Target, an SseB protein N-terminal domain-containing protein from Bacillota (possibly a single domain of it): MEFNKPVSNPMMVGSIELLKAEDTPEHRQMFLDELQKAKFLSPVVIDPVPVPDENGRVTIARDAKVQFPMLSTEDGRKFFMAFTDWTELKRWRDEENQQTFAMNFDDYAGMLLRKDAQGNISPALGFVINPFGGNIVVTREMVASMISAKLKAAGRPVPPAPGTPGAPTQPKQQ

Starting design, a 66-residue minibinder: MEEKEPYLEALISLSPDGKSVIVDITPKNMPPAEKRRARFAGLFQALRELLEASQEKGLDLVLQMN

Computed backbone of the complex, before any changes:
């Protein structure tokens, strides 16, 4: 397993540039196709903070809370952050010990659509790609629409109850 | 000069008491200053699935940088 390799998303960055230059259905479709393939960096906060012990070992507790920082607009709307590379993340914060996860579209969809133990969904209204660069917002509604389209294109029935938030189907096995 | 791209190797094991997943990380072709910067920055990028799995099984996740 290779860690700390630079995350690079040249096709996603290119699709954002095309879409910003000209907003056409073709450029939107390119962006959506690349969005399904991209691996973003997301900042993460782990509580309790994992720190090295005297032997240099770092323990993350079995019950540690894992939180994903959100960006707030001036009017109080909140969005998860997605960065195509470390250069973009450093525009937000350039800290040596910044923790990140590699996150794909389905990971953000899960964070946006899944209910917590109290039955509440996240207060985030979507996620924003490169908020201090190309600044593309992917709304909760777009995410839900993309998940629905993905299931329809796969032609798979959904064995759980109708309207269940949309992980891959579990087809019946023989 | 050879292709000496820096990378991290990981060995994953279960602790002897069965209560922890241990990830022994060995930097390869990495200068000492870069090793210090790599300590927590981006460290979990490739380990997210291990952390989720360990928490589901009620196990601590232990990371060791060699």
């Amino acid at each position: 397993m290779e860690f700390n390799k630079p995350v690079s998303n040249p096709m996603m960055v290119g699709s954002i540039e095309l879409l910003k230059a000209e907003d056409t259905p073709e450029h939107r479709q390119m962006f959506l196709d690349e969005l399904q393939k991209a691996k973003f960096l997301s900042p993460v906060v782990i509580d309790p903070v994992p720190v090295p012990d005297e032997n240099g070992r770092v323990t993350i507790a079995r019950d540690a809370k894992v939180q994903f920082p959100m960006l707030s607009t001036e009017d109080g709307r909140k969005f998860f952050m997605a960065f195509t590379d470390w250069t973009e993340l450093k525009r937000w914060r350039d800290e040596e010990n910044q923790q990140t996860f590699a996150m794909n579209f389905d990971d953000y969809a899960g964070m946006l659509l899944r209910k917590d133990a109290q039955g509440n969904i996240s207060p985030a209204l979507g996620f924003v790609i490169n908020p201090f660069g190309g600044n593309i917002v992917v709304t909760r509604e777009m995410v839900a629409s993309m998940i629905s389209a993905k299931l329809k294109a796969a032609g798979r029935p959904v064995p759980p109850a109708p309207g269940t938030p949309g992980a891959p189907t579990q087809p019946k096995q023989q | 000069m050879e292709e000496k791209e820096p990378y991290l190797e990981a060995l994953i094991s279960l602790s002897p008491d069965g209560k922890s997943v241990i990830v022994d990380i060995t930097p390869k072709n990495m200068p000492p200053a870069e090793k210090r910067r790599a300590r927590f920055a981006g460290l979990f990028q490739a380990l997210r699935e291990l952390l989720e799995a360990s928490q589901e099984k009620g196990l601590d996740l232990v990371l060791q940088m060699n």

The site comprised the target's N-terminal segment around Phe3, a strand and loop running from Arg57 to Ala64, and a patch around Phe101 and Asp107. In the starting model, the binder's two strands covered Phe3, its helix lay across the Phe101 patch, and its C-terminal tail ran beside target Arg57 to Arg62. All structures were computer models, and every effect on binding was predicted from them rather than measured.

Each step altered the binder's parent sequence, meaning the best design up to that point, and was compared with it.

## Step 1: position 41

Ala41 to Glu was predicted to be helpful. This helix alanine had only grazed target Asn4 and Glu96 to Gln98, whereas the longer glutamate rested against target Trp86. The added reach may explain the gain, although binder Phe40 lost its contact with target Val58, and binder Phe44 with target Ile46. The variant became the parent sequence.

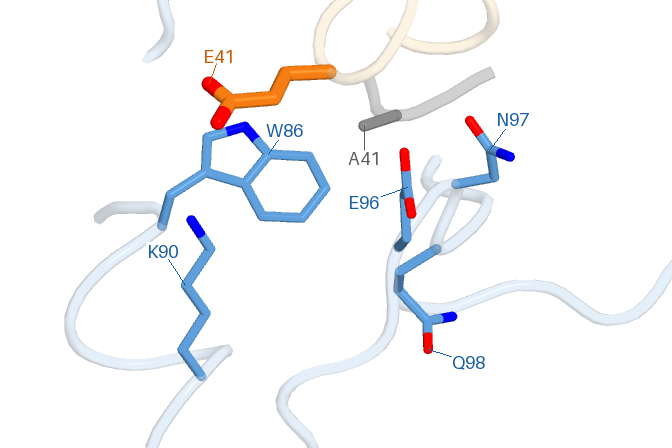
Ala41 to Glu near target Trp86, Lys90 and Glu96 to Gln98, with the old side chain gray, the new one orange and target residues blue. Only one of the repeated predictions is pictured each time, with dashes for its possible hydrogen bonds; the text follows the consensus of the predictions, so the two can differ.

## Step 2: positions 7 and 37

With Tyr7 to Phe and Arg37 to Asn, predicted affinity decreased sharply. Tyr7, in the first strand, had touched target Asn4, while the helix residue Arg37 had no stable partner. The substitutions removed a hydroxyl and a positive charge, but the variant could not be placed reliably on the target, and the cause remained unclear.

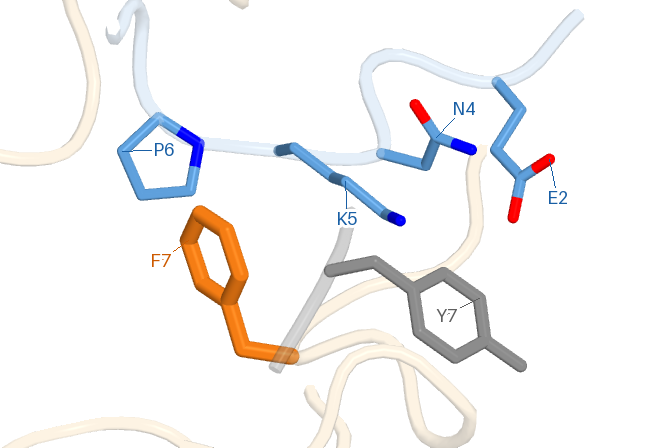
Tyr7 to Phe, overlaid on the earlier pose, beside target Glu2, Asn4, Lys5 and Pro6.

## Step 3: positions 25 and 55

Ile25 to Val together with Gln55 to Arg sent computed binding far down. Ile25, in the second strand, had leaned on target Phe3, and Gln55, in the helix, had hydrogen-bonded to the target backbone at Ala61, Arg62 and Ala64. A shorter valine might cover Phe3 less well, but no dependable model emerged and neither substitution was tested alone.

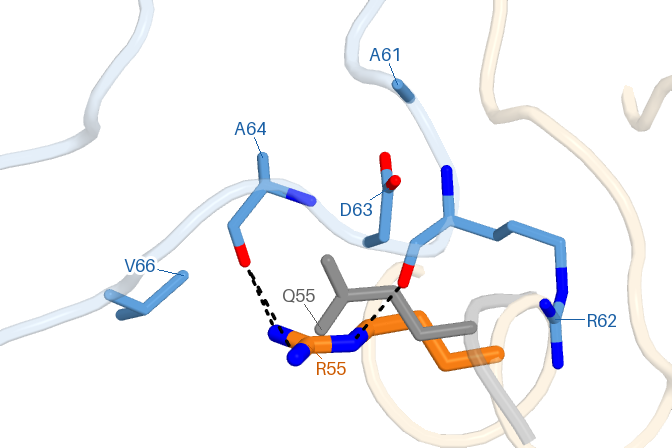
Gln55 to Arg beside target Ala61 to Ala64 and Val66.

## Step 4: positions 8 and 12

Leu8 to Phe and Ile12 to Leu, both in the first strand, were jointly predicted to be very harmful. Leu8 had lain against target Phe3, and Ile12 had just brushed target Met1. A rigid ring may fit beside Phe3 less easily than leucine, though the variant's placement was too uncertain to show this.

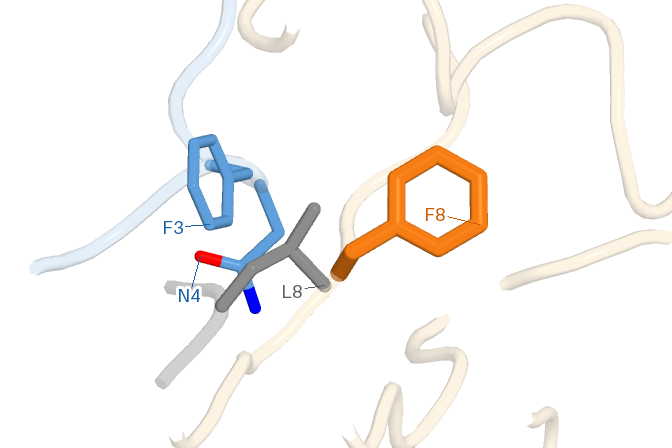
Leu8 to Phe next to target Phe3 and Asn4.

## Step 5: positions 10 and 61

Computed binding went down after Ala10 to Val and Leu61 to Val. Ala10, in the first strand, had contacted target Phe3. Leu61, in the tail, had touched target Ile60 and shared a backbone hydrogen bond with it. Valine added bulk at the first position and shortened the second, either of which could spoil a close fit, but the modelled arrangement was unreliable.

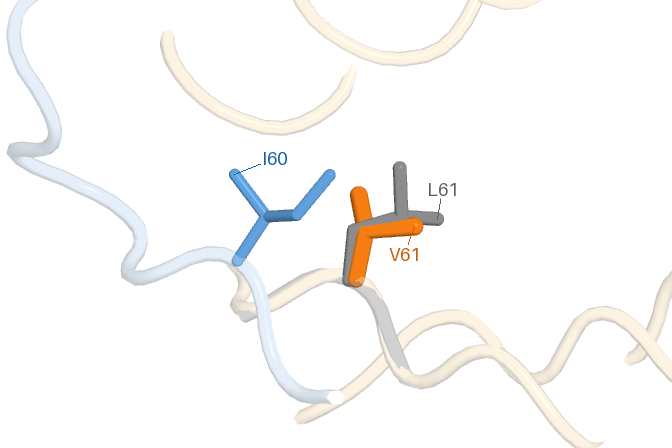
Leu61 to Val beside target Ile60.

## Step 6: positions 44, 45 and 64

The combination of Phe44 to Trp, Gln45 to Arg and Gln64 to Trp greatly decreased predicted affinity. In the helix, Phe44 had contacted target Gln99, and Gln45 had met target Val7, Leu41 and Ala102. In the tail, Gln64 had hydrogen-bonded to target Arg57. All three replacements were larger, so crowding was plausible, though there was no trustworthy complex to inspect.

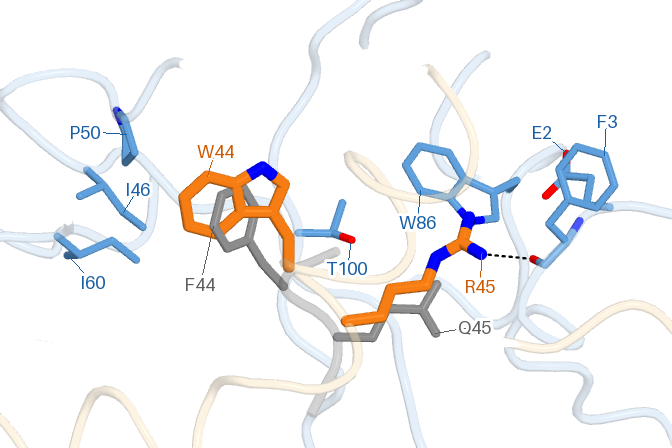
Gln45 to Arg and Phe44 to Trp among target Glu2, Phe3, Ile46, Pro50, Ile60, Trp86 and Thr100.

## Step 7: positions 44 and 55

Predicted affinity increased with Phe44 to Asn and Gln55 to Arg. Where the phenylalanine had rested on target Gln99, asparagine contacted target Trp86 and hydrogen-bonded with target Thr100, including its backbone. Arg55 kept the bonds to the target backbone at Arg62 and Ala64 but not at Ala61. Binder Gln45 gained bonds to the backbone of target Lys5 and Val7, while binder Asp60 lost contact with target Thr59.

A small amide can satisfy backbone groups that a phenyl ring cannot, making Asn44 a plausible contributor, although it was not isolated. Arg55 had also been present in step 3, so it was evidently not damaging in every context. Both substitutions were carried forward.

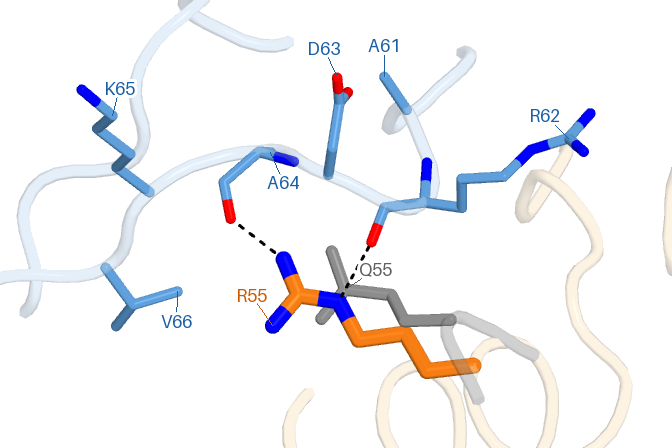
Gln55 to Arg beside target Ala61 to Val66, with the old binder overlaid on the new pose.

## Step 8: positions 14, 20 and 65

Leu14 to Glu, Ser20 to Ala and Met65 to Tyr together drove computed binding far up. None of the original residues had held a consistent contact with the target. Glu14, in the first strand, now formed a salt bridge with target Arg62, and Ala20, in the second, lightly touched target Thr59 to Arg62. In the tail, Tyr65 settled against target Val66, Phe68 and Phe101.

The binder also shifted. Its Leu8 gained a backbone hydrogen bond with target Phe3, its Phe40 and Glu41 left target Trp86, and its Asn44 lost a bond to target Thr100. Charge pairing and an aromatic ring on a hydrophobic patch probably both helped, but their shares could not be separated. This variant became the parent sequence.

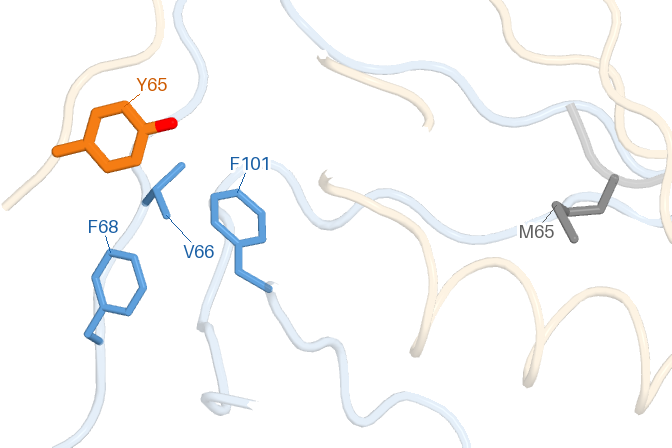
Met65 to Tyr with target Val66, Phe68 and Phe101, the old binder overlaid on the new pose.

## Step 9: positions 20, 40 and 53

Ala20 to Leu, Phe40 to Leu and Ala53 to Val were predicted to be strongly harmful as a set. In the helix, Phe40 had spanned target Val51, Pro52, Glu96 and Asn97, of which leucine retained only Glu96. Val53 lost the alanine's contact with target Met1, and Leu20 had no stable partner. The binder moved, breaking the backbone bonds from its Lys19 and Val21 to target Arg62 and Ile60 and bringing its Arg37 near the like-charged target Lys90. Poorer coverage and disturbed backbone pairing may both have counted.

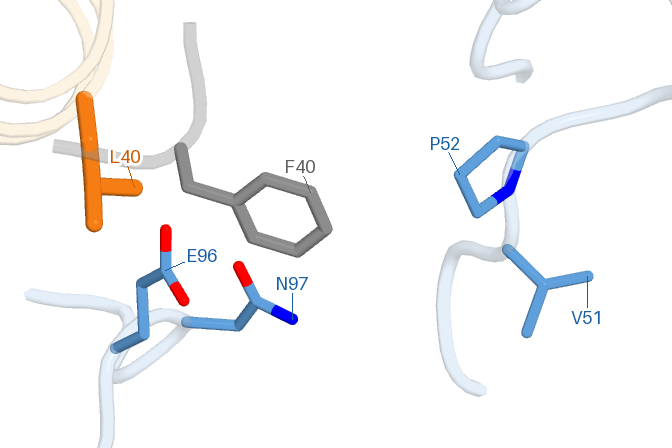
Phe40 to Leu near target Val51, Pro52, Glu96 and Asn97.

## Step 10: positions 43, 44 and 60

A large decrease in predicted affinity followed Leu43 to Met, Asn44 to Phe and Asp60 to Glu. Met43 kept target Pro52 and Val58 but lost Pro50. Asn44 had nestled among target Trp86 and Asn97 to Gln99, hydrogen-bonding with Glu96 and Thr100, whereas phenylalanine touched only Gln99. As the binder shifted, tail position 60 traded its bond with target Arg62 for backbone bonds with Ala64 and Val66. The loss of polar contacts at position 44 was consistent with step 7, though again not isolated.

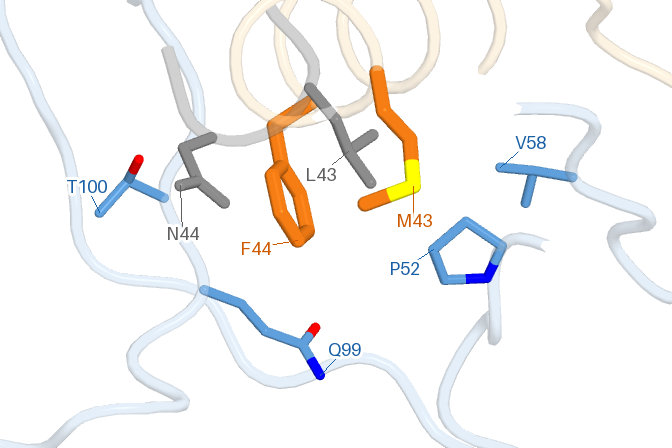
Asn44 to Phe and Leu43 to Met near target Pro52, Val58, Gln99 and Thr100, with the old binder overlaid on the new pose.

## Step 11: positions 19, 20 and 61

After Lys19 to Gln, Ala20 to Met and Leu61 to Glu, computed binding went down steeply. Lys19, in the loop between the strands, had shared a backbone bond with target Arg62, which Leu61 also touched, and Ala20 had sat at the edge of the same segment. The variant's position was uncertain. As in step 9, a larger residue at position 20 accompanied the decline, hinting at limited room there.

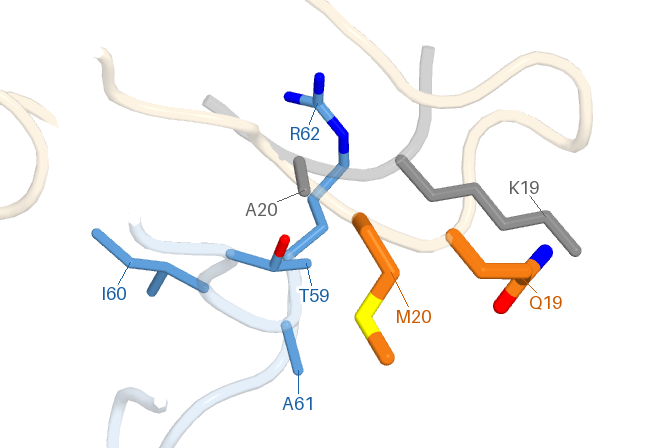
Ala20 to Met and Lys19 to Gln along target Thr59 to Arg62.

## Step 12: position 23

Val23 to Tyr was predicted to be severely harmful on its own. This second-strand valine had paired through its backbone with target Val58. No credible complex was obtained with tyrosine, whose bulk may have disturbed the strand pairing or the binder's own fold.

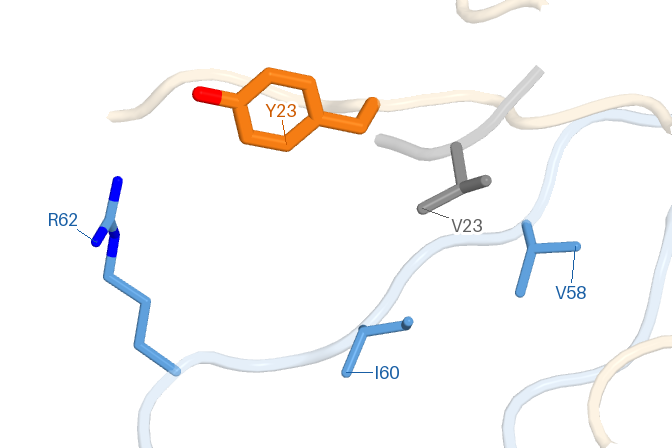
Val23 to Tyr, overlaid on the earlier pose, near target Val58, Ile60 and Arg62.

## Step 13: positions 64 and 66

Predicted affinity decreased greatly with the tail substitutions Gln64 to Asp and Asn66 to His. Asp64 kept the backbone bond with target Val66 but lost that with Ala64 and the contact with Lys65. His66 hydrogen-bonded to target Gln67 but gave up the asparagine's backbone bond with Val66. The tail appeared to pair less well, and the shifted binder also lost the contact between its Ile25 and target Phe3.

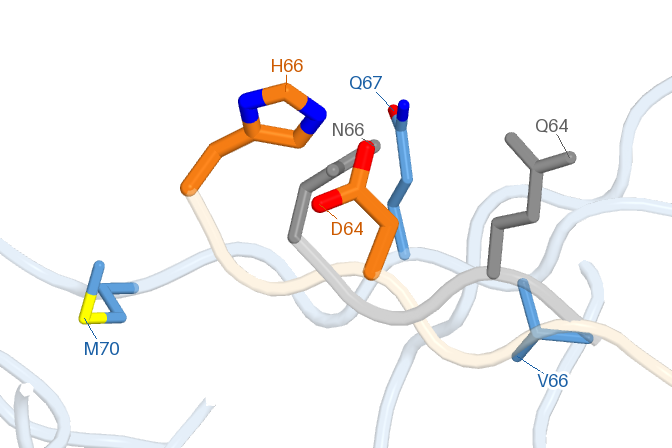
Gln64 to Asp and Asn66 to His near target Val66, Gln67 and Met70, with the old binder overlaid on the new pose.

## Step 14: positions 40, 48 and 66

Computed binding went far down for Phe40 to Met, Arg48 to Phe and Asn66 to Trp. Arg48, in the helix, had lain on target Phe101, hydrogen-bonded to the backbone of Ala102 and formed a salt bridge with Asp107. Phenylalanine could supply neither polar interaction. The Phe40 ring by target Pro52 and the Asn66 amide by target Gln67 were replaced too, and with no reliable model the loss could not be apportioned.

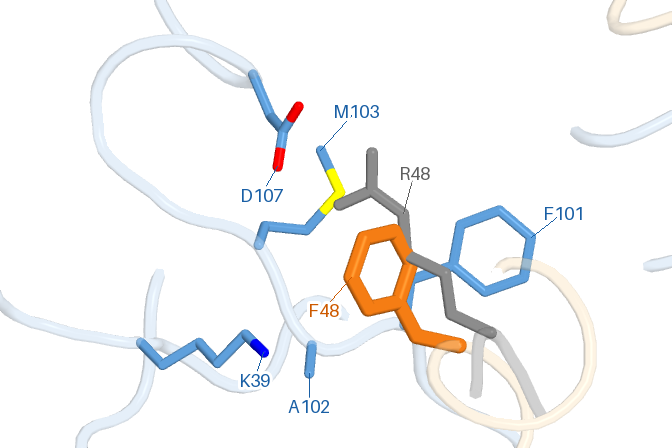
Arg48 to Phe near target Lys39, Phe101 to Met103 and Asp107.

## Step 15: positions 8, 14 and 49

Leu8 to Ala, Glu14 to Gln and Glu49 to Asp proved very harmful in the prediction. Ala8 still engaged target Phe3 but no longer reached Asn4. Neutral Gln14 lost the salt bridge with target Arg62, and the shorter Asp49, in the helix, lost target Met1 and Phe3. The binder shifted, and the combined loss of reach and charge was a likely explanation.

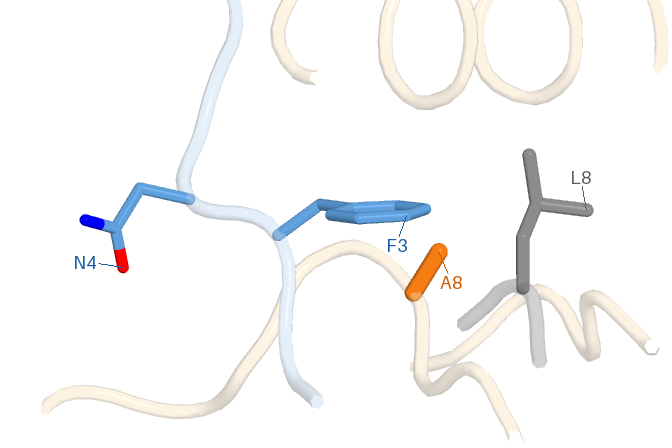
Leu8 to Ala next to target Phe3 and Asn4.

## Step 16: positions 21 and 44

Val21 to Ile with Asn44 to Gln caused a large decrease in predicted affinity. Ile21, in the second strand, lost the backbone bond with target Ile60. Gln44 still touched target Trp86 and hydrogen-bonded to Gln99 and Thr100, but lost Glu96 to Gln98. Binder Ile25 also came away from target Phe3 and Gly56. Each side chain grew by only one carbon, suggesting that at least one site was sensitive to size.

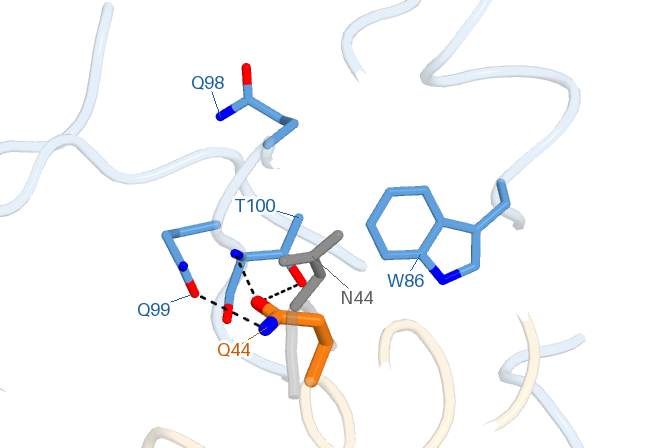
Asn44 to Gln among target Trp86 and Gln98 to Thr100, with the old binder overlaid on the new pose.

## Step 17: position 49

Glu49 to Pro alone took computed binding down heavily. The contacts with target Met1 and Phe3 disappeared, and the binder moved, losing its backbone pairing with target Ile60 and Arg62 at Val21 and Lys19. Proline lacks a backbone amide hydrogen and may have distorted the helix. Like aspartate in step 15, it was also probably too short to reach the target's N-terminus.

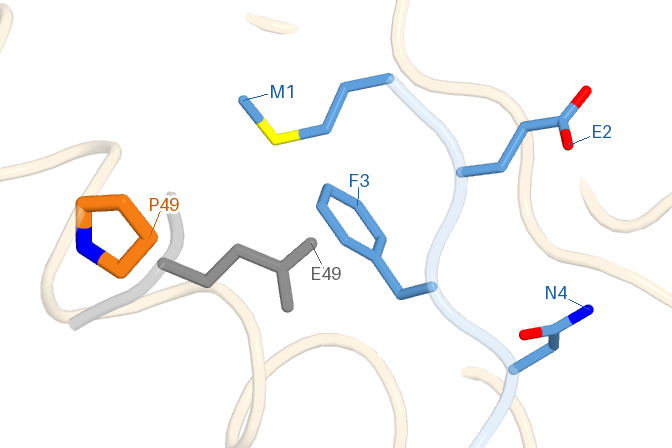
Glu49 to Pro near target Met1 to Asn4.

## Step 18: position 47

The single substitution Leu47 to Ile was predicted to be highly harmful. Leucine had contacted target Ile46, Gln99 and Phe101, whereas isoleucine met Pro50, Ile60 and Phe101. In the shifted complex, binder Leu8 and Ala10 lost their backbone bonds with target Phe3 and Met1. Because the two side chains are isomers, shape was the likely cause: branching nearer the backbone may have reseated the helix.

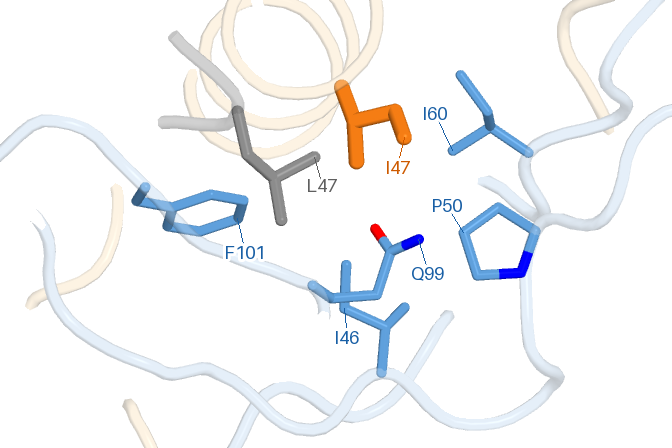
Leu47 to Ile among target Ile46, Pro50, Ile60, Gln99 and Phe101, with the old binder overlaid on the new pose.

## The resulting design

The best design was that of step 8, carrying Leu14 to Glu, Ser20 to Ala, Ala41 to Glu, Phe44 to Asn, Gln55 to Arg and Met65 to Tyr. Its predicted affinity was far above that of the starting design, and its interface was modelled with confidence.

Final sequence: MEEKEPYLEALISESPDGKAVIVDITPKNMPPAEKRRARFEGLNQALRELLEASREKGLDLVLQYN

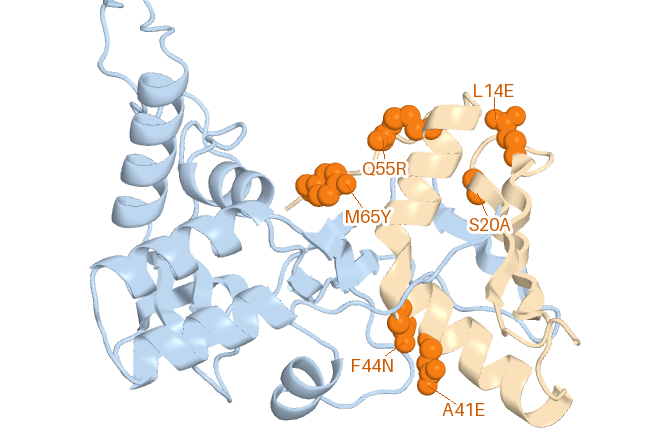
The whole final complex, with the target pale blue, the binder pale orange and side chains that differ from the start as orange spheres.

## What the predictions favored

The predictions favored extensive backbone pairing: the binder's first strand with target Met1 and Phe3, its residues 19 to 25 with target Gly56 to Arg62, and its tail with target Arg62 to Val66. Compact side chains at binder positions 20, 21 and 23 appeared to suit this arrangement.

Hydrophobic coverage came from binder Leu8, Ala10 and Ile25 around target Phe3, Phe40 and Leu43 at target Pro52, Leu47 at target Ile46 and Phe101, and the aromatic Tyr65 at target Val66, Phe68 and Phe101. The preferred polar groups were an acid at position 14 for target Arg62, a short amide at 44 for target Glu96 to Thr100, an arginine at 48 for target Asp107, and a long side chain at 49 reaching target Met1 and Phe3. Glu41 and Arg55 arrived in helpful steps but made no stable contact in the final model.

The clearest things to avoid, each tested alone, were tyrosine at binder position 23, isoleucine at 47 and proline at 49. Less certainly, because they were tested only in combination, the predictions also disfavored larger residues at 20 and 44, replacement of the ring at 40, and removal of the charges at 14 and 48.